Biochemist: Which surface of the Pseudomonas Knr4/Smi1-like domain-containing protein does this nanobody cover? Both chains are numbered sequentially, with no antibody scheme.

Target: MNFFIKIENRQNFTYPKEFINTISTTPPIDIEPWWFIVFEEGDVNSWYDTLKKLYPKRELIPFAKFNANDDIACFDGDDNSGNPKVLIIHAYASEGWEHHGSYNNFSEWLTKAIKTHQEWEEEE

Starting nanobody: EVQLLESGGGEVQPGGSLRLSCAASGFTFSTAIMSWYRQAPGKQREWVSVISTSGARENAESVKGRFTISRDNAKNTLYLQMSSLRAEDTAVYYCTSMQVESAGVLTLEKYWGQGTLVTVKP

Structure prediction before any mutation:
């Protein structure tokens, strides 16, 4: 199965290397309540299409879901640096209300996801 | 062979400071996610801090504002700067690595050092 979004004529977006390494590591890192979309039923392209219909002025490249709500972590597809911003999008919010936060890059999002997972495991 | 060797532990008074070091070898240090854990006598091991490959950092709430994780990729060394130490910080501190790249293969194995003892005197 292809793990990456296929966008016809999409030429400038590059997934960050740390993301590729993280999803390629065996076994995958456990960051529940976050889950990488590539490891769930449904695929990245399905979520890409949904987000494009909901928020057509954005180029959102979804990569992870938060299972306790409708938050989706997305790379900013208009960021061509090879280390794009991460946007937290509350899916199905009315246009203009969807943005729930951002991180400067994947590494910053990942360390927060690891902390959240540690806190999740410590709760009864 | 992955090796992690902690140093810098010792006895301090409450409010004091220590810097722990962890010398790493046997893997590509710059691509590993590095963490500190600690274990007090009779307690379960707990996570303390994490640093990503690019230097992004997060701390457990119990040490937030007092401990700072850092890394020097040129020296293959992980650090933990501890300040405002309290009696409850007394523990053996362990350096860990995950997402280890060796010979071009990434594995999620958590490697541990032998630990370094930090004692905060009453």
């Amino acid at each position: 199965m292809n793990f990456f979004i296929k966008i016809e004529n999409r030429q400038n977006f590059t997934y960050p290397k740390e993301f590729i390494n993280t999803i390629s590591t065996t076994p995958p890192i456990d960051i529940e309540p976050w889950w990488f979309i590539v490891f769930e039923e449904g695929d990245v392209n399905s979520w890409y299409d949904t987000l494009k219909k909901l928020y057509p002025k954005r180029e959102l490249i979804p990569f992870a879901k938060f299972n306790a709500n409708d938050d989706i972590a997305c790379f900013d597809g208009d960021d061509n640096s090879g280390n794009p911003k991460v946007l937290i999008i509350h899916a199905y919010a009315s246009e203009g209300w969807e943005h729930h936060g951002s991180y400067n890059n994947f590494s910053e999002w990942l360390t927060k996801a690891i902390k959240t997972h540690q806190e999740w495991e410590e709760e009864e | 062979e992955v090796q992690l060797l902690e140093s810098g532990g010792g006895e301090v008074q409450p409010g004091g400071s220590l810097r722990l070091s962890c010398a790493a070898s046997g893997f590509t240090f710059s691509t590993a996610i590095m963490s500190w854990y600690r274990q007090a006598p009779g307690k379960q091991r707990e996570w303390v801090s994490v640093i990503s490959t690019s230097g992004a950092r997060e701390n457990a709430e119990s040490v937030k504002g007092r401990f700072t994780i850092s890394r020097d990729n040129a020296k293959n060394t992980l650090y933990l700067q501890m300040s405002s130490l309290r009696a409850e910080d007394t523990a053996v501190y362990y350096c860990t690595s995950m997402q280890v790249e060796s010979a071009g293969v990434l594995t999620l194995e958590k490697y541990w050092g032998q630990g370094t003892l930090v004692t905060v005197k009453p």

Structural biologist: It covers a helix near the target's N-terminus, the loop that follows, and a C-terminal helix rich in glutamate and lysine. CDR2 and nearby framework residues lie mostly along the C-terminal helix, while CDR3 meets the loop. All structures and effects on binding here are computed predictions, not measurements.

Biochemist: What does E58S do in the binder's CDR2?

Structural biologist: It is predicted to diminish binding sharply. E58 rests against the target's T111, K112 and K115, forming a salt bridge with K115. The candidate has no reliable modelled pose, but a short, neutral serine would presumably give up both the packing and the charge pairing.

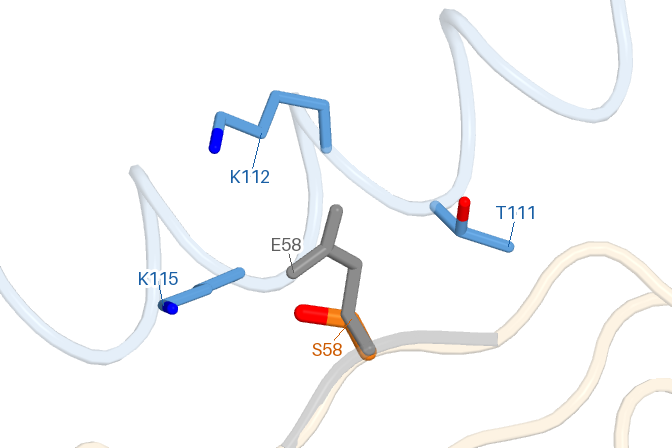
E58S laid onto the parent's pose, with the old side chain gray, the new one orange, and target residues T111, K112 and K115 blue. These views use one predicted model apiece and draw its polar contacts as dashes; some don't hold up in repeat predictions, and the text doesn't count them.

Biochemist: And E58D, which keeps the charge?

Structural biologist: This candidate is also predicted to bind far more weakly than the parent sequence, and its placement is uncertain. Aspartate is one methylene shorter than glutamate, which suggests that the position needs reach and that charge alone is not enough.

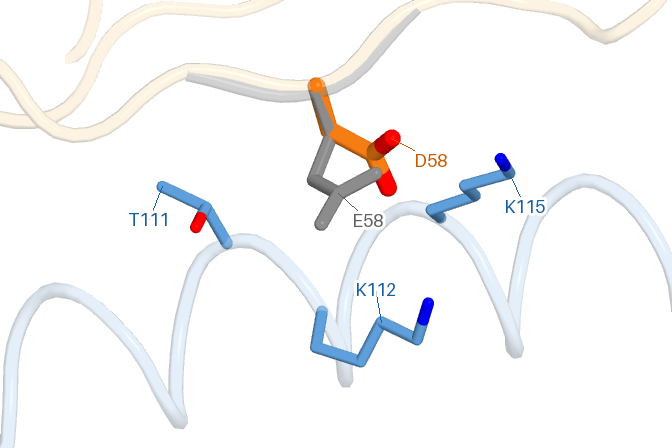
E58D laid onto the parent's pose, beside target residues T111, K112 and K115.

Biochemist: How about L108I in CDR3?

Structural biologist: Much weaker binding is predicted. The binder's L108 lies against the target's P27 and I29 and shares a backbone hydrogen bond with T26. Isoleucine's contacts cannot be assigned, but its branch next to the backbone may fit poorly where the chains run so close.

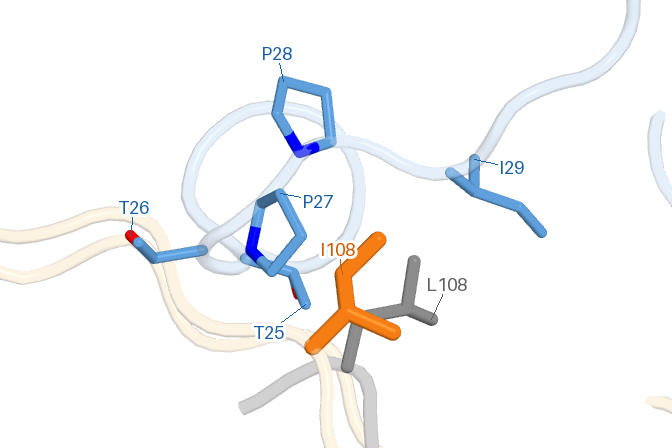
L108I laid onto the parent's pose, along target residues T25 to I29.

Biochemist: What happens with S54I in CDR2?

Structural biologist: It is predicted to diminish binding greatly. The binder's S54 hydrogen bonds to the target's S107. No dependable pose emerges for isoleucine, which lacks the hydroxyl and may crowd this polar spot.

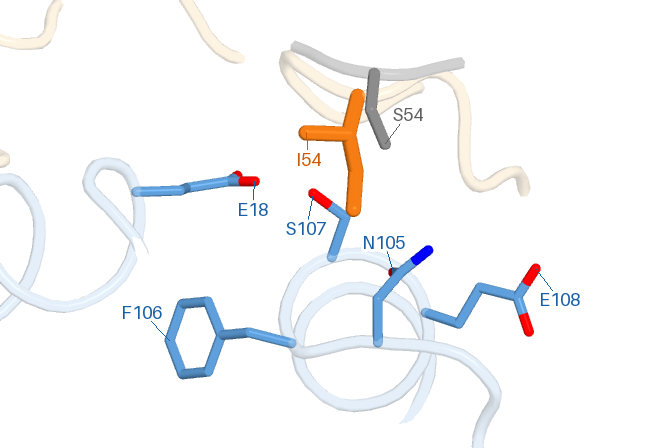
S54I laid onto the parent's pose, near target residues E18, S107 and E108.

Biochemist: And V50E, in the same CDR?

Structural biologist: That candidate is predicted to bind far more weakly. V50 makes a hydrophobic contact with the target's I114. The new arrangement is unclear, but burying a carboxylate against that nonpolar side chain is probably costly.

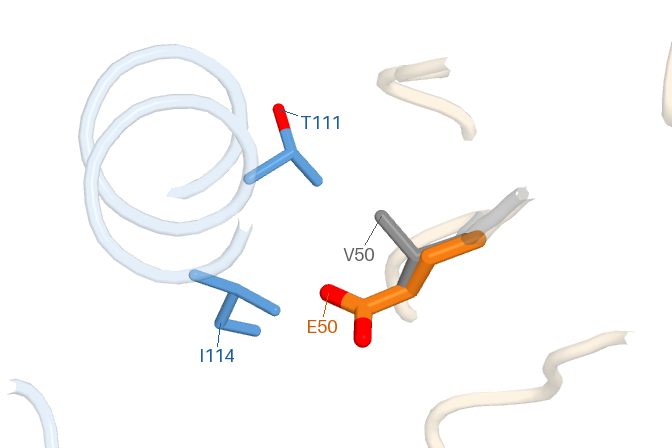
V50E laid onto the parent's pose, facing target residues T111 and I114.

Biochemist: Back in CDR3, what about L108F?

Structural biologist: Predicted binding is essentially unchanged, so the parent sequence keeps leucine. Phenylalanine still touches the target's I29 and picks up T25 and P28, but loses the P27 contact and the backbone bond to T26. Elsewhere, the binder's Y37 gains a hydrogen bond to the target's Q118. The gains and losses may cancel.

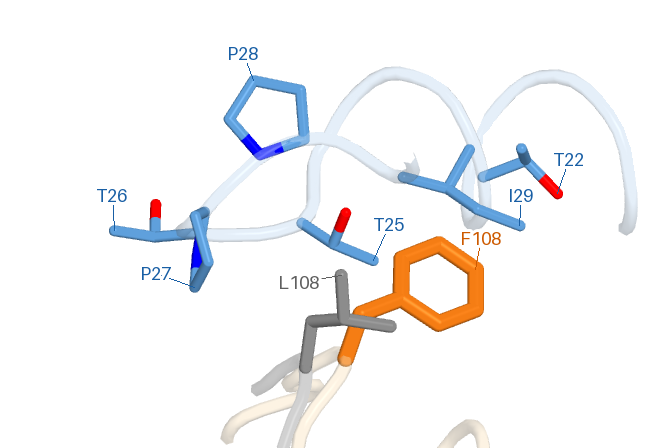
L108F with target residues T22 and T25 to I29.

Biochemist: How does N59R in CDR2 fare?

Structural biologist: It is predicted to diminish binding. N59 hydrogen bonds to the target's K115 through its backbone, which arginine could in principle also do. With no trustworthy pose for the candidate, the contacts do not explain the loss.

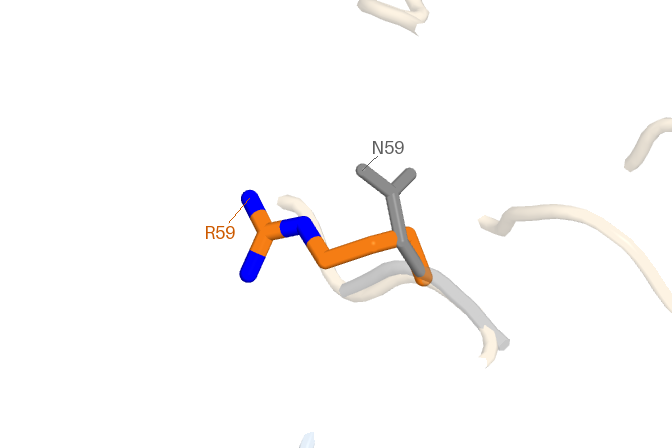
N59R, with no target residue close enough to be drawn.

Biochemist: What about Q99N in CDR3?

Structural biologist: The prediction is weaker binding. Q99 only grazes the target's N21, T22 and T25. The shorter asparagine may fall out of reach, though the modelled complex is too uncertain to say.

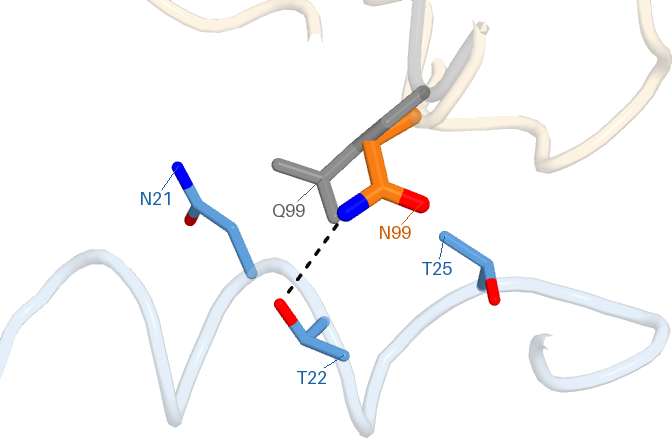
Q99N near target residues N21, T22 and T25.

Biochemist: And S52D in CDR2?

Structural biologist: This substitution is predicted to diminish binding severely. S52 sits just within reach of the target's E18, S107 and T111. Aspartate cannot be placed with confidence, but it would bring extra bulk and a negative charge near E18, so crowding or repulsion is plausible.

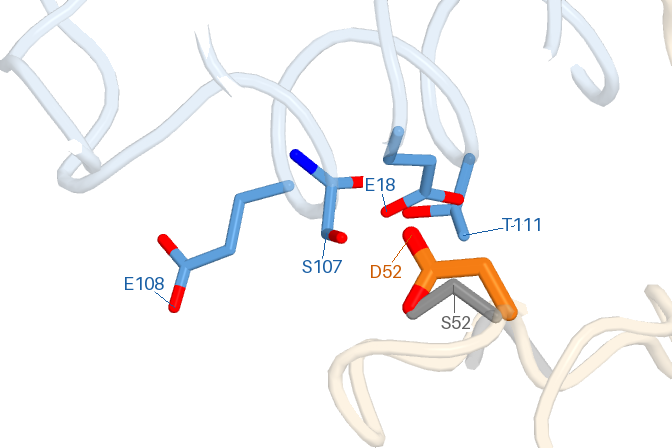
S52D laid onto the parent's pose, among target residues E18, S107, E108 and T111.

Biochemist: What does L106T do in CDR3?

Structural biologist: The candidate is predicted to bind much more weakly. The binder's L106 leans on the target's N21 and T25. Threonine is shorter and more polar and probably cannot cover that patch, although no reliable pose is available to check.

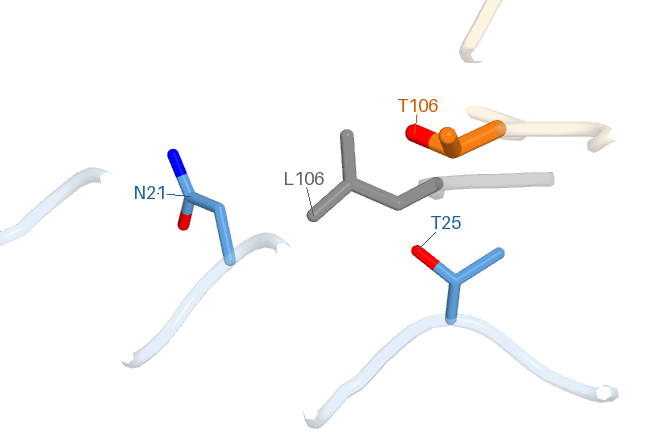
L106T beside target residues N21 and T25.

Biochemist: How about L108Y?

Structural biologist: It is predicted to boost binding, and this candidate becomes the parent sequence. Tyrosine keeps the backbone bond to the target's T26 and the contact with I29, while trading P27 for D30. In the binder's framework, Y37 gains a hydrogen bond to the target's Q118, and W47 a backbone hydrogen bond to E122. The Y37 bond also appears with phenylalanine, so tyrosine's advantage may lie more in reaching D30 while preserving the backbone pairing.

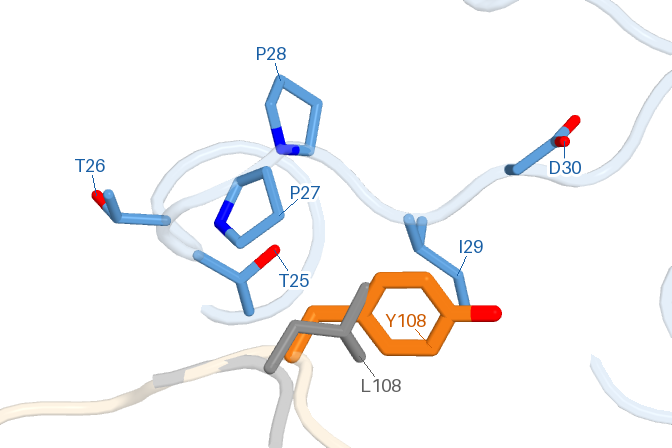
L108Y along target residues T25 to D30.

Biochemist: What does Q99L do on that background?

Structural biologist: Tighter binding is predicted, so L99 joins Y108 in the parent sequence. Glutamine now rests against the target's T25, and leucine does the same, while the binder's Y108 gains a hydrogen bond to the backbone of the target's D30. A nonpolar side chain may suit the methyl group of T25 or help settle CDR3, but the direct contact alone does not explain the gain.

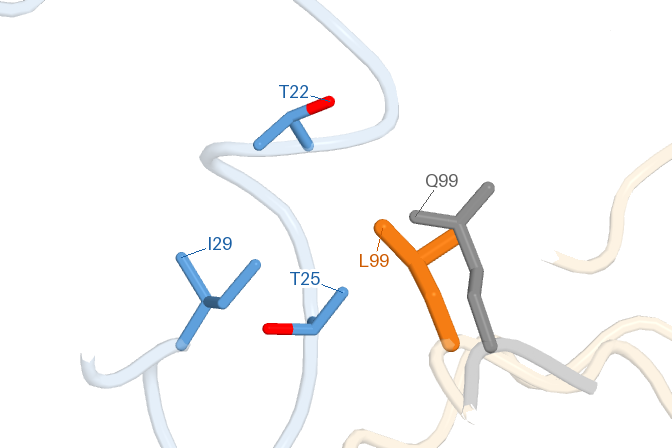
Q99L near target residues T22, T25 and I29.

Biochemist: And Y108I?

Structural biologist: It is predicted to diminish binding drastically, so tyrosine stays. In this parent, Y108 spreads over the target's P27, I29 and D30 and hydrogen bonds to the backbones of T26 and D30. Isoleucine has neither ring nor hydroxyl and again gives no credible pose. Since it also fares badly against leucine, its shape is probably part of the problem.

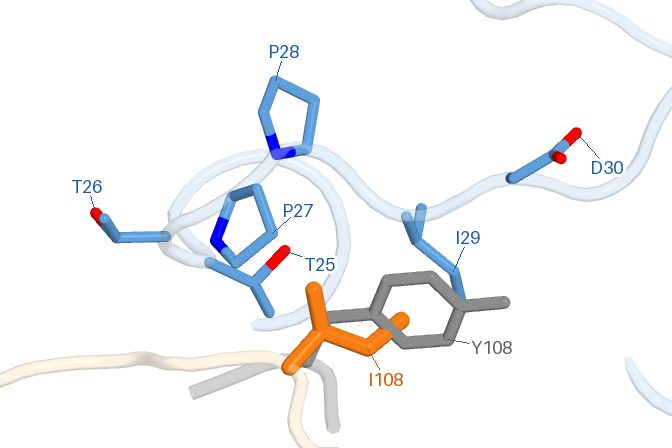
Y108I laid onto the parent's pose, along target residues T25 to D30.

Biochemist: What happens with T53Q in CDR2?

Structural biologist: This candidate is predicted to bind more tightly and becomes the parent sequence. T53 hydrogen bonds to the target's E18. Glutamine holds E18 through a backbone hydrogen bond, lies against it, and also bonds to N21, so its length seems to let it span neighbouring turns of the helix. The binder also gains a hydrogen bond from S54 to the target's E18, while its V50 and L106 pick up contacts with T111 and S24, respectively.

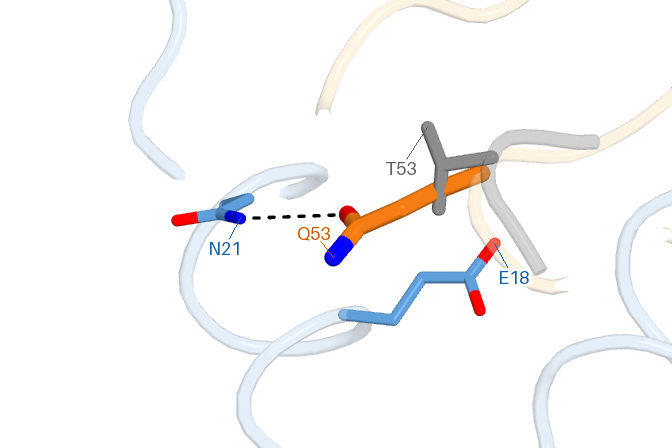
T53Q with target residues E18 and N21.

Biochemist: And L99V in CDR3?

Structural biologist: Predicted binding stays about level, and leucine is retained. Either side chain touches the target's T25. The binder's M98 gains contacts with the target's I29 and I114, while its I33, A56 and L106 lose theirs with I114, T111 and S24, respectively. The packing seems to shift without net benefit.

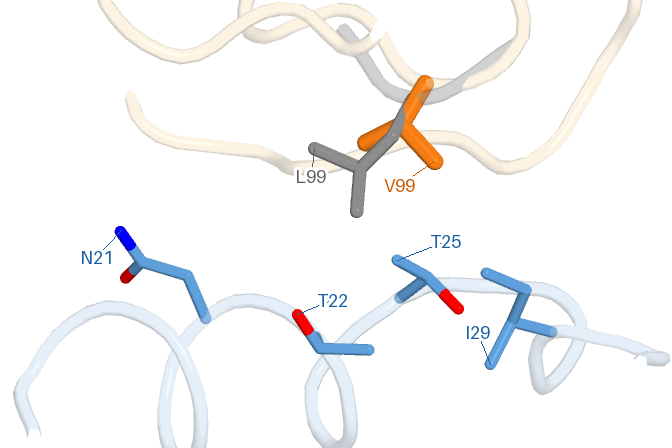
L99V near target residues N21, T22, T25 and I29.

Biochemist: Which candidate comes out best overall?

Structural biologist: The one carrying T53Q, Q99L and L108Y. It is predicted to bind far more tightly than the starting nanobody, and its interface is modelled with confidence.

Final nanobody: EVQLLESGGGEVQPGGSLRLSCAASGFTFSTAIMSWYRQAPGKQREWVSVISQSGARENAESVKGRFTISRDNAKNTLYLQMSSLRAEDTAVYYCTSMLVESAGVLTYEKYWGQGTLVTVKP

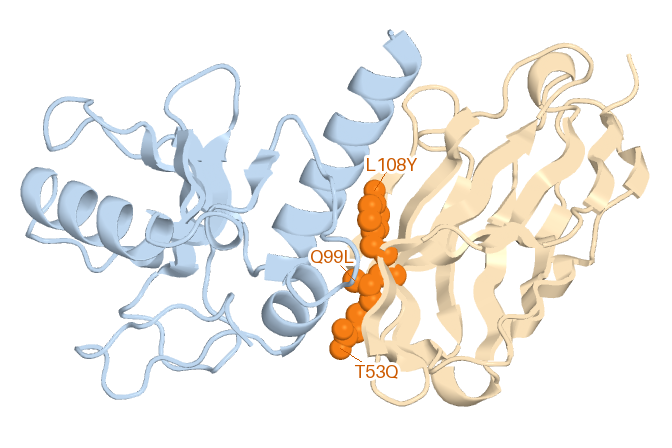
The whole final complex, with the target pale blue, the binder pale orange, and the side chains changed by T53Q, Q99L and L108Y as orange spheres.

Biochemist: So what does this target want from a binder?

Structural biologist: Along the target's C-terminal helix, the predictions favor a long acidic side chain at binder position 58, where glutamate pairs with K112 and K115, and a nonpolar one at 50 against T111 and I114. The binder's Y37, W47 and E61 also contact this helix, though no substitution tests them. Near the target's E18, N21 and S107, the favored pattern is neutral hydrogen bonding, with small serines at binder positions 52 and 54 and a longer glutamine at 53.

In CDR3, they favor tyrosine at 108, lying along the target's loop and bonding to the backbones of T26 and D30. Leucine at 106 and either leucine or valine at 99 cover the area around the target's T25.

The predictions argue against shortening the binder's E58, putting acidic residues at 50 or 52, and placing the beta-branched isoleucine at 54 or 108 or threonine at 106. Arginine at 59 and asparagine at 99 are also disfavored, though less severely.